# Mutations in a minibinder against TsaE

The starting design was a 67-residue minibinder that laid two helices against TsaE, a tRNA threonylcarbamoyladenosine biosynthesis protein from Pseudomonadota. All structures and effects on binding described here are a prediction model's presumably reasonable guesses, not measurements.

Target sequence: MTADLVWNLADEEATLRAGKALGEVVLAGVIFLEGNLGMGKTTLTRGLIQGLGHRGAVKSPTYTLVEPYLLDGRQIYHFDLYRLSEPEELEYMGIRDYFDQEALCLVEWAERGEGMLPTPDLEIKLEPLEQGRKLSLFAMTAKGRDLLQQLPVSV

Starting design: MRRRRRDERRRRRERRIRRLERRLKFLEENMEDYAQRGDEGGLRMYQRLRRLYEKAKKELEEVLAEA

In silico complex, binder last:
Amino acid sequence: MTADLVWNLADEEATLRAGKALGEVVLAGVIFLEGNLGMGKTTLTRGLIQGLGHRGAVKSPTYTLVEPYLLDGRQIYHFDLYRLSEPEELEYMGIRDYFDQEALCLVEWAERGEGMLPTPDLEIKLEPLEQGRKLSLFAMTAKGRDLLQQLPVSV
Amino acid sequence: MRRRRRDERRRRRERRIRRLERRLKFLEENMEDYAQRGDEGGLRMYQRLRRLYEKAKKELEEVLAEA
């Protein structure tokens, strides 16, 4: 599958800037963050959340599965499904309610919840380069395509 | 044949009870984690999960009462 947009990120600071750019455009919707451990998924999320004015730490909610942020009336949910034992556990949490509201949902390790998650608006894949990371964006819905058109060509 | 059908209904009921108990345990553990944070985000998540917990608890009580 060919990416709809590619950002080459030289270092951690570039990953944070990419996150900030996403947060300025994607006010609501579902984003899946793909990549192996340590590829910068949480750094990207931190850039987004801190770029919206959050002044605290941003850590992946590996144990609690969901971390909420409310920033100037904007609801953001950060999911980390790494420790999910079975996709059915998402049903215990009432997962559909998170995606049915006007919120931005950022989902790490979405494959662990296969069968219980909606089609994302955007998929973001982080892959290693010799120096830095390659961030590939794929629009999966009409909303995702509209959002991609508003994103900068590079960060 | 009657014994076999009664055994299957009993097993199905037991599986449902176990599933509800797992759900309650999962919710309780996550609620405790959020409650320990002491901030607004944690409180809102706690309240959300508590509603789901009470619903599952009522369902378990109904299944047990049908025995």

On the binder's first helix, Arg19 formed a salt bridge with target Glu88, Arg23 leaned on target Tyr92, and Phe26 sat against target Glu89, Tyr92 and Met93. Farther along, Tyr34 hydrogen-bonded to the target backbone at Thr64 and Val66, and Arg37 paired with target Glu67. On the second helix, Met45 lay against target Val66, Pro68 and Tyr98, Arg48 reached target Tyr77 and Tyr98, and Leu52 rested on target Met93. Each mutant was made from, and compared with, the best design so far, called the working design.

1. For K58R, the predicted binding verdict was neutral. Neither lysine nor arginine at this position in the binder's second helix kept a lasting contact with the target, and the swap preserved the positive charge. Lys58 stayed.

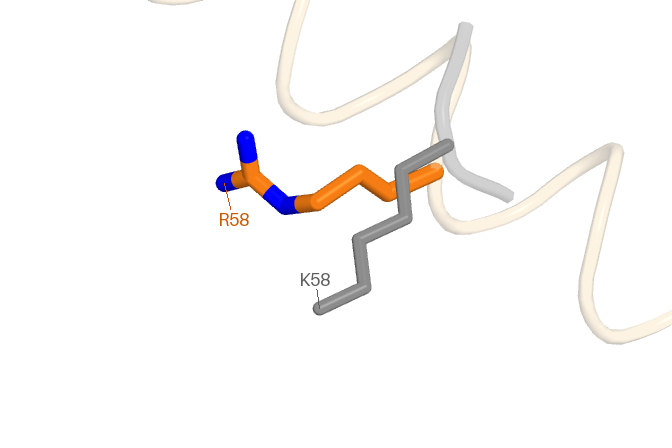
K58R, with no target residue near enough to draw; close-ups show the old side chain in gray, the new one in orange and target residues in blue. Here and below, any dashes link polar atoms that lie close in one sampled model; the text follows the consensus of the predictions, so the two can differ.

2. Against the target, the R44K form was predicted to perform on a par with the working design. Arg44, in the binder's second helix, only grazed target Leu70, and lysine brushed Leu70 and Gln75 just as lightly. Exchanging long, positive side chains at so marginal a contact probably altered little, and Arg44 was kept.

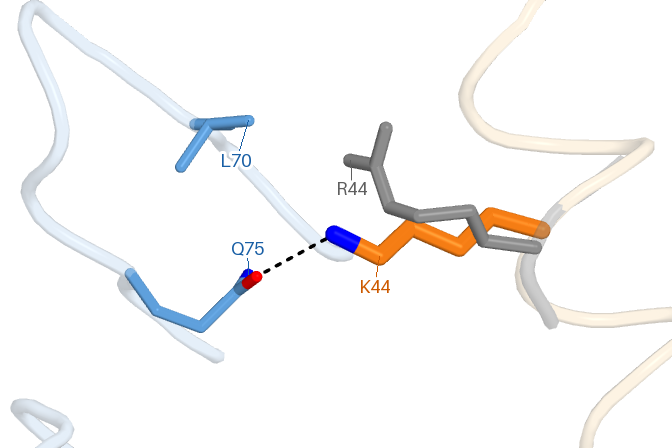
R44K, with target Leu70 and Gln75.

3. In the L52R mutant, the binder's modelled hold on the target was about the same. Like leucine, arginine lay against target Met93, and it also reached Gly94 and formed a salt bridge with Asp97. The cost of ordering and partly dehydrating a long, charged side chain may have cancelled the value of those contacts. Leu52 remained.

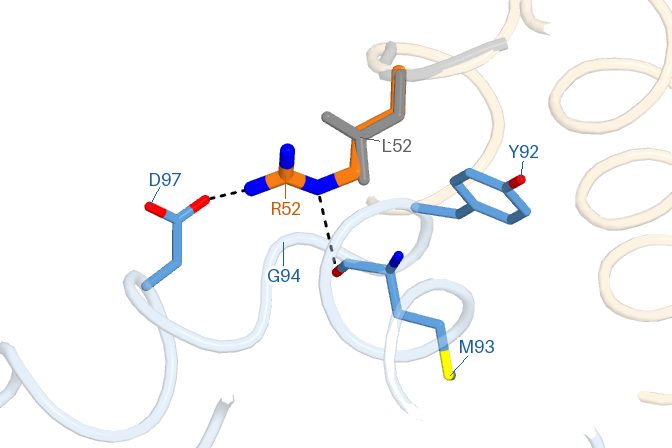
L52R, with target Tyr92, Met93, Gly94 and Asp97.

4. For Y34D, the computed verdict on binding was unfavorable. Binder Tyr34 had rested on target Thr64 and hydrogen-bonded to the backbone of Thr64 and Val66, whereas the mutant could not be placed reliably on the target. Aspartate was probably too short to replace those contacts, and its charge may have been unwelcome near target Glu67. The mutation was dropped.

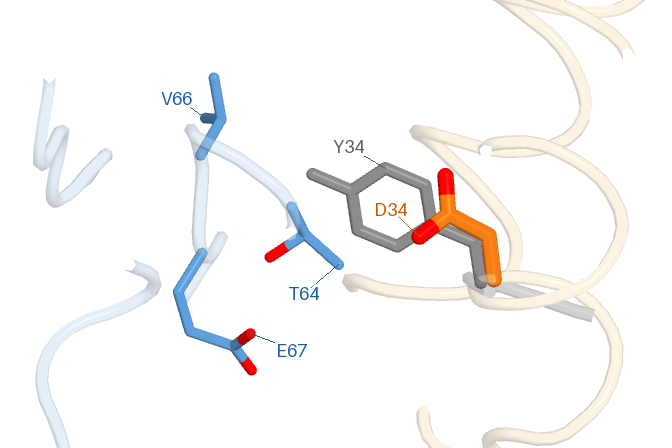
Y34D laid onto the earlier design's pose, with target Thr64, Val66 and Glu67.

5. The Y34M form was predicted to bind less well than the working design. Its position on the target was also uncertain. Methionine is uncharged and longer than aspartate, so charge alone could not explain both results. Both replacements lack tyrosine's ring and hydroxyl, which suggests that these features suited the target backbone around Thr64. Binder Tyr34 was retained.

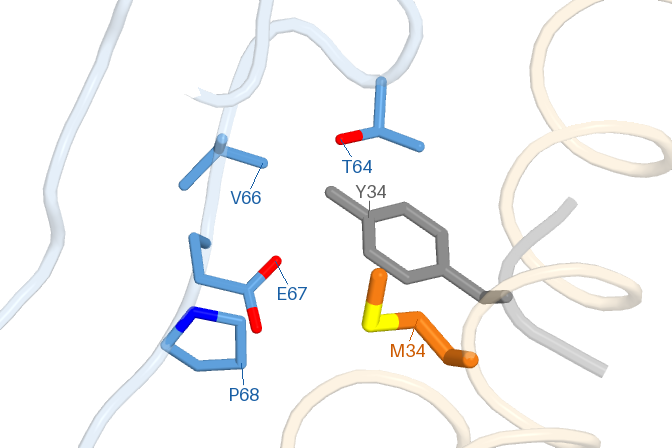
Y34M, with target Thr64, Val66, Glu67 and Pro68.

6. With M45W, the binder's predicted hold was weaker. Binder Met45 had fitted among target Val66, Pro68 and Tyr98, but no dependable arrangement emerged with tryptophan. A large, rigid ring system may have been unable to follow a surface that flexible methionine could adapt to. Met45 stayed.

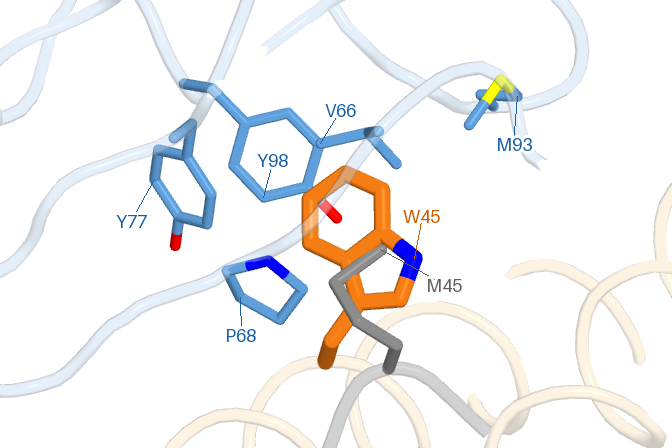
M45W, with target Val66, Pro68, Tyr77, Met93 and Tyr98.

7. The modelled binding verdict on R23H was neutral. Binder Arg23 had leaned on target Tyr92, and histidine preserved that contact while adding a hydrogen bond to the same residue's backbone. Both side chains carry a flat, polar group that can lie against a ring, which may explain why they served about equally. Arg23 was kept.

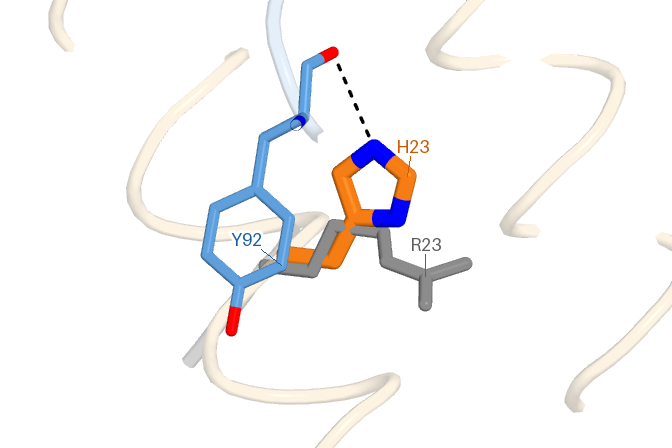
R23H, with target Tyr92.

8. Against the target, the L49F form was predicted to perform far better than the working design. Leu49, in the binder's second helix, had only skimmed target Met93 and Tyr98, while phenylalanine settled firmly against Met93. Aromatic rings pair well with methionine, and the larger side chain probably filled space beside a residue that binder Phe26 and Leu52 already touched. L49F was carried forward.

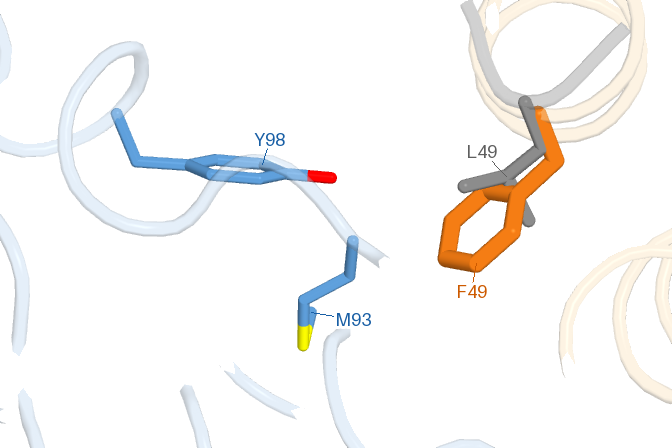
L49F, with target Met93 and Tyr98.

9. In the L27V mutant, the computed hold on the target was essentially unchanged. Leu27, in the binder's first helix, made only glancing contact with target Tyr92, and so did valine. Shortening this side chain apparently gave up little. The working design kept Leu27.

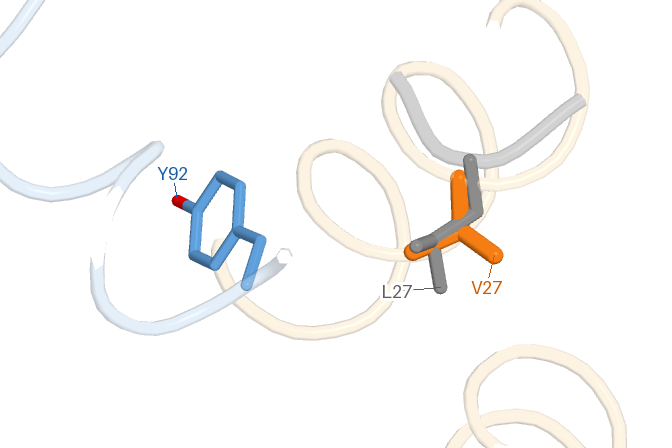
L27V, with target Tyr92.

10. For F49A, the predicted binding verdict was strongly unfavorable. The mutation removed the binder ring that lay against target Met93, and the complex no longer had a well-defined arrangement. Alanine's methyl group presumably left a gap in the nonpolar contact. The mutation was discarded.

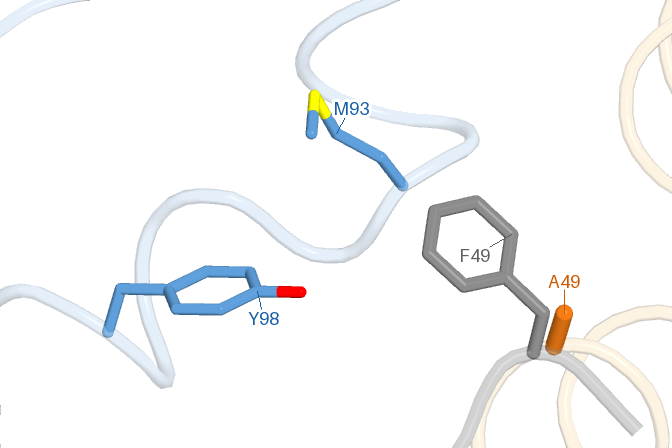
F49A, with target Met93 and Tyr98.

11. The F49V form performed far worse than the working design in the predictions. It too lacked a reliable placement. Valine is hydrophobic but short, so it probably could not reach target Met93 as phenylalanine had. Taken with leucine and alanine, it suggested that this binder position needed size, and perhaps an aromatic face, as well as nonpolar character. Phe49 stayed.

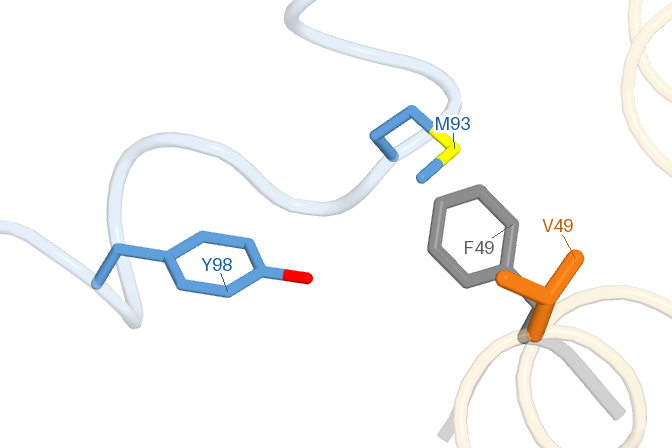
F49V, with target Met93 and Tyr98.

12. In the M45Q mutant, the binder's modelled hold was much weaker. In the working design, binder Met45 lay against target Pro68 and Tyr98. Glutamine still touched Pro68 but met Tyr98 through a hydrogen bond instead. Binder Arg48 also changed partners, losing its hydrogen bond to target Tyr77 and gaining bonds to the backbone of Met93 and Gly94 and a salt bridge with Asp97. The new polar contacts apparently did not make up for the lost nonpolar fit and the rearrangement around it. Met45 was retained.

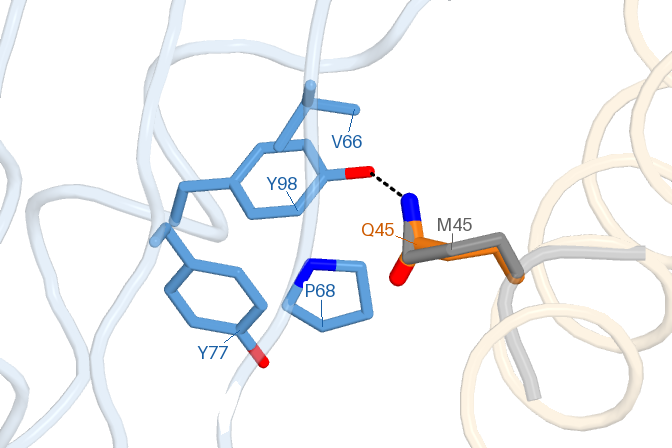
M45Q, with target Val66, Pro68, Tyr77 and Tyr98.

13. For R19W, the computed binding verdict was favorable. Although binder Arg19 had paired with target Glu88 at the start, in the working design it merely brushed Tyr92. Tryptophan hydrogen-bonded to target Glu88 and lay against Glu91 and Tyr92. Its broad ring and NH donor probably suited this mixed acidic and aromatic stretch of helix. Elsewhere, binder Arg22 gained a hydrogen bond to target Tyr92 and binder Arg23 gained one to that residue's backbone, while binder Tyr34 lost its bond to the backbone of target Val66. R19W joined L49F in the working design.

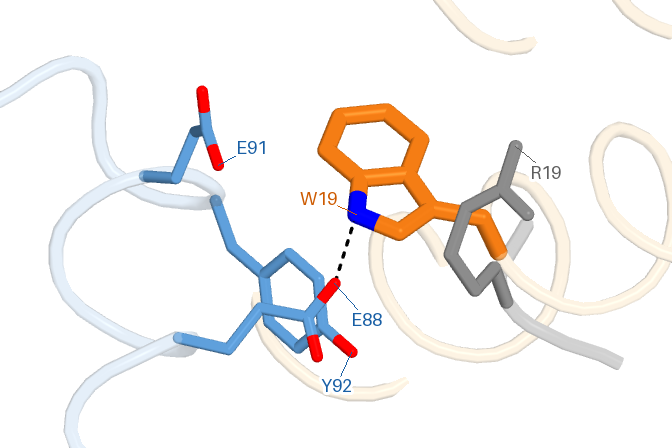
R19W, with target Glu88, Glu91 and Tyr92.

14. Against the target, the R23L form was predicted to do far worse than the working design. Binder Arg23 now both leaned on target Tyr92 and hydrogen-bonded to its backbone, and with leucine the binder found no convincing position. Histidine, tolerated here in an earlier design, can donate a side-chain hydrogen bond as arginine does. Leucine cannot, which may account for the difference. Arg23 remained.

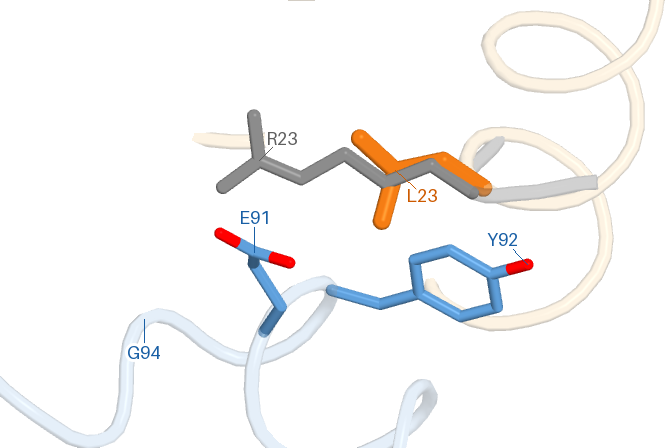
R23L laid onto the earlier design's pose, with target Glu91, Tyr92 and Gly94.

15. With R16E, the binder's predicted hold was stronger. Neither arginine nor glutamate at this position in the first helix made a persistent contact with the target, so the contacts do not explain the gain. One possibility is that a negative charge eased repulsion within the arginine-rich helix. R16E was carried forward.

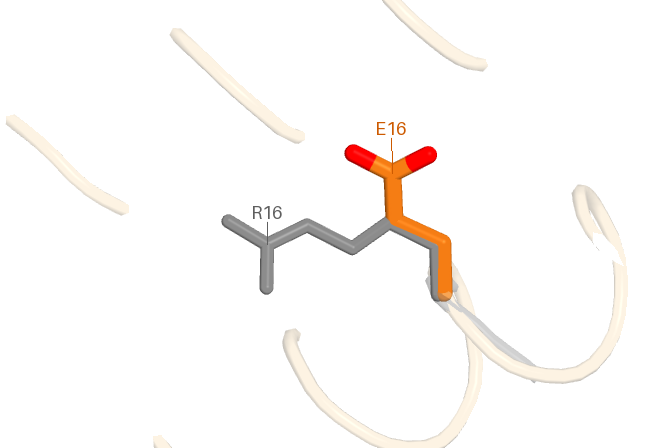
R16E, with no target residue near enough to draw.

16. The modelled binding verdict on F26L was strongly unfavorable. Binder Phe26 had spanned target Leu65, Glu89, Tyr92 and Met93, and the mutant could not be positioned with any certainty. Leucine is also nonpolar, but it probably lacked the breadth and flat face to bridge the target's loop and helix. Phe26 was kept.

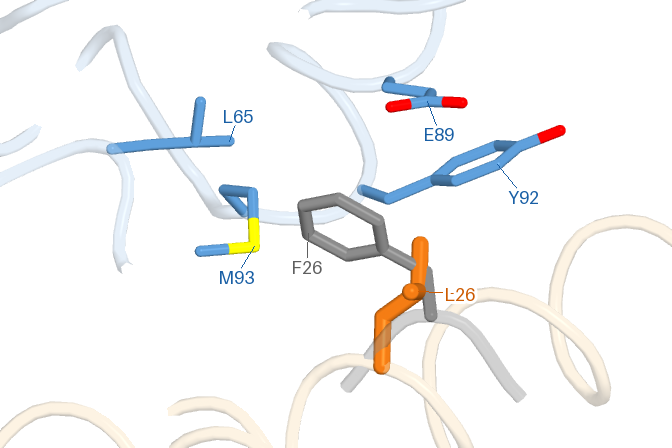
F26L, with target Leu65, Glu89, Tyr92 and Met93.

The best design overall was R16E+R19W+L49F. It was predicted to bind far better than the starting design, and its interface was modelled with confidence.

Final design: MRRRRRDERRRRREREIRWLERRLKFLEENMEDYAQRGDEGGLRMYQRFRRLYEKAKKELEEVLAEA

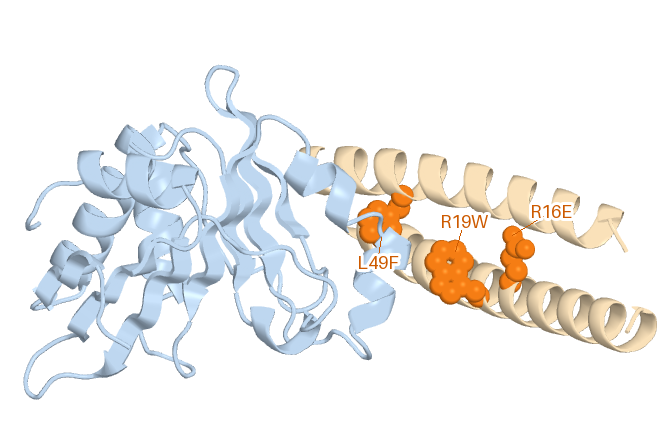
The whole final complex, with the target in pale blue, the binder in pale orange and the side chains changed by R16E+R19W+L49F as orange spheres.

The predictions favored a binder that set aromatic side chains against the target helix carrying Tyr92 and Met93. That meant phenylalanine at binder positions 26 and 49, and tryptophan at 19, where it could also hydrogen-bond to target Glu88. Binder position 23 did best with a polar side chain able to lie against target Tyr92 and bond to its backbone, either arginine or, in the starting design, histidine. On the neighboring target surface, the predictions favored binder Tyr34 for the backbone at Thr64, and flexible, nonpolar Met45 for the patch formed by Val66, Pro68 and Tyr98.

Around these positions, binder Arg22, Arg37 and Arg48 supplied polar contacts to target tyrosines and Glu67, though none was tested by mutation. Binder position 52 accepted leucine or arginine, conservative swaps at 27, 44 and 58 made little difference, and glutamate was preferred to arginine at 16 without any steady contact. The changes to avoid, according to the predictions, were smaller, nonaromatic side chains at 26, 34 or 49, a bulky or polar replacement at 45, and a purely nonpolar one such as leucine at 23.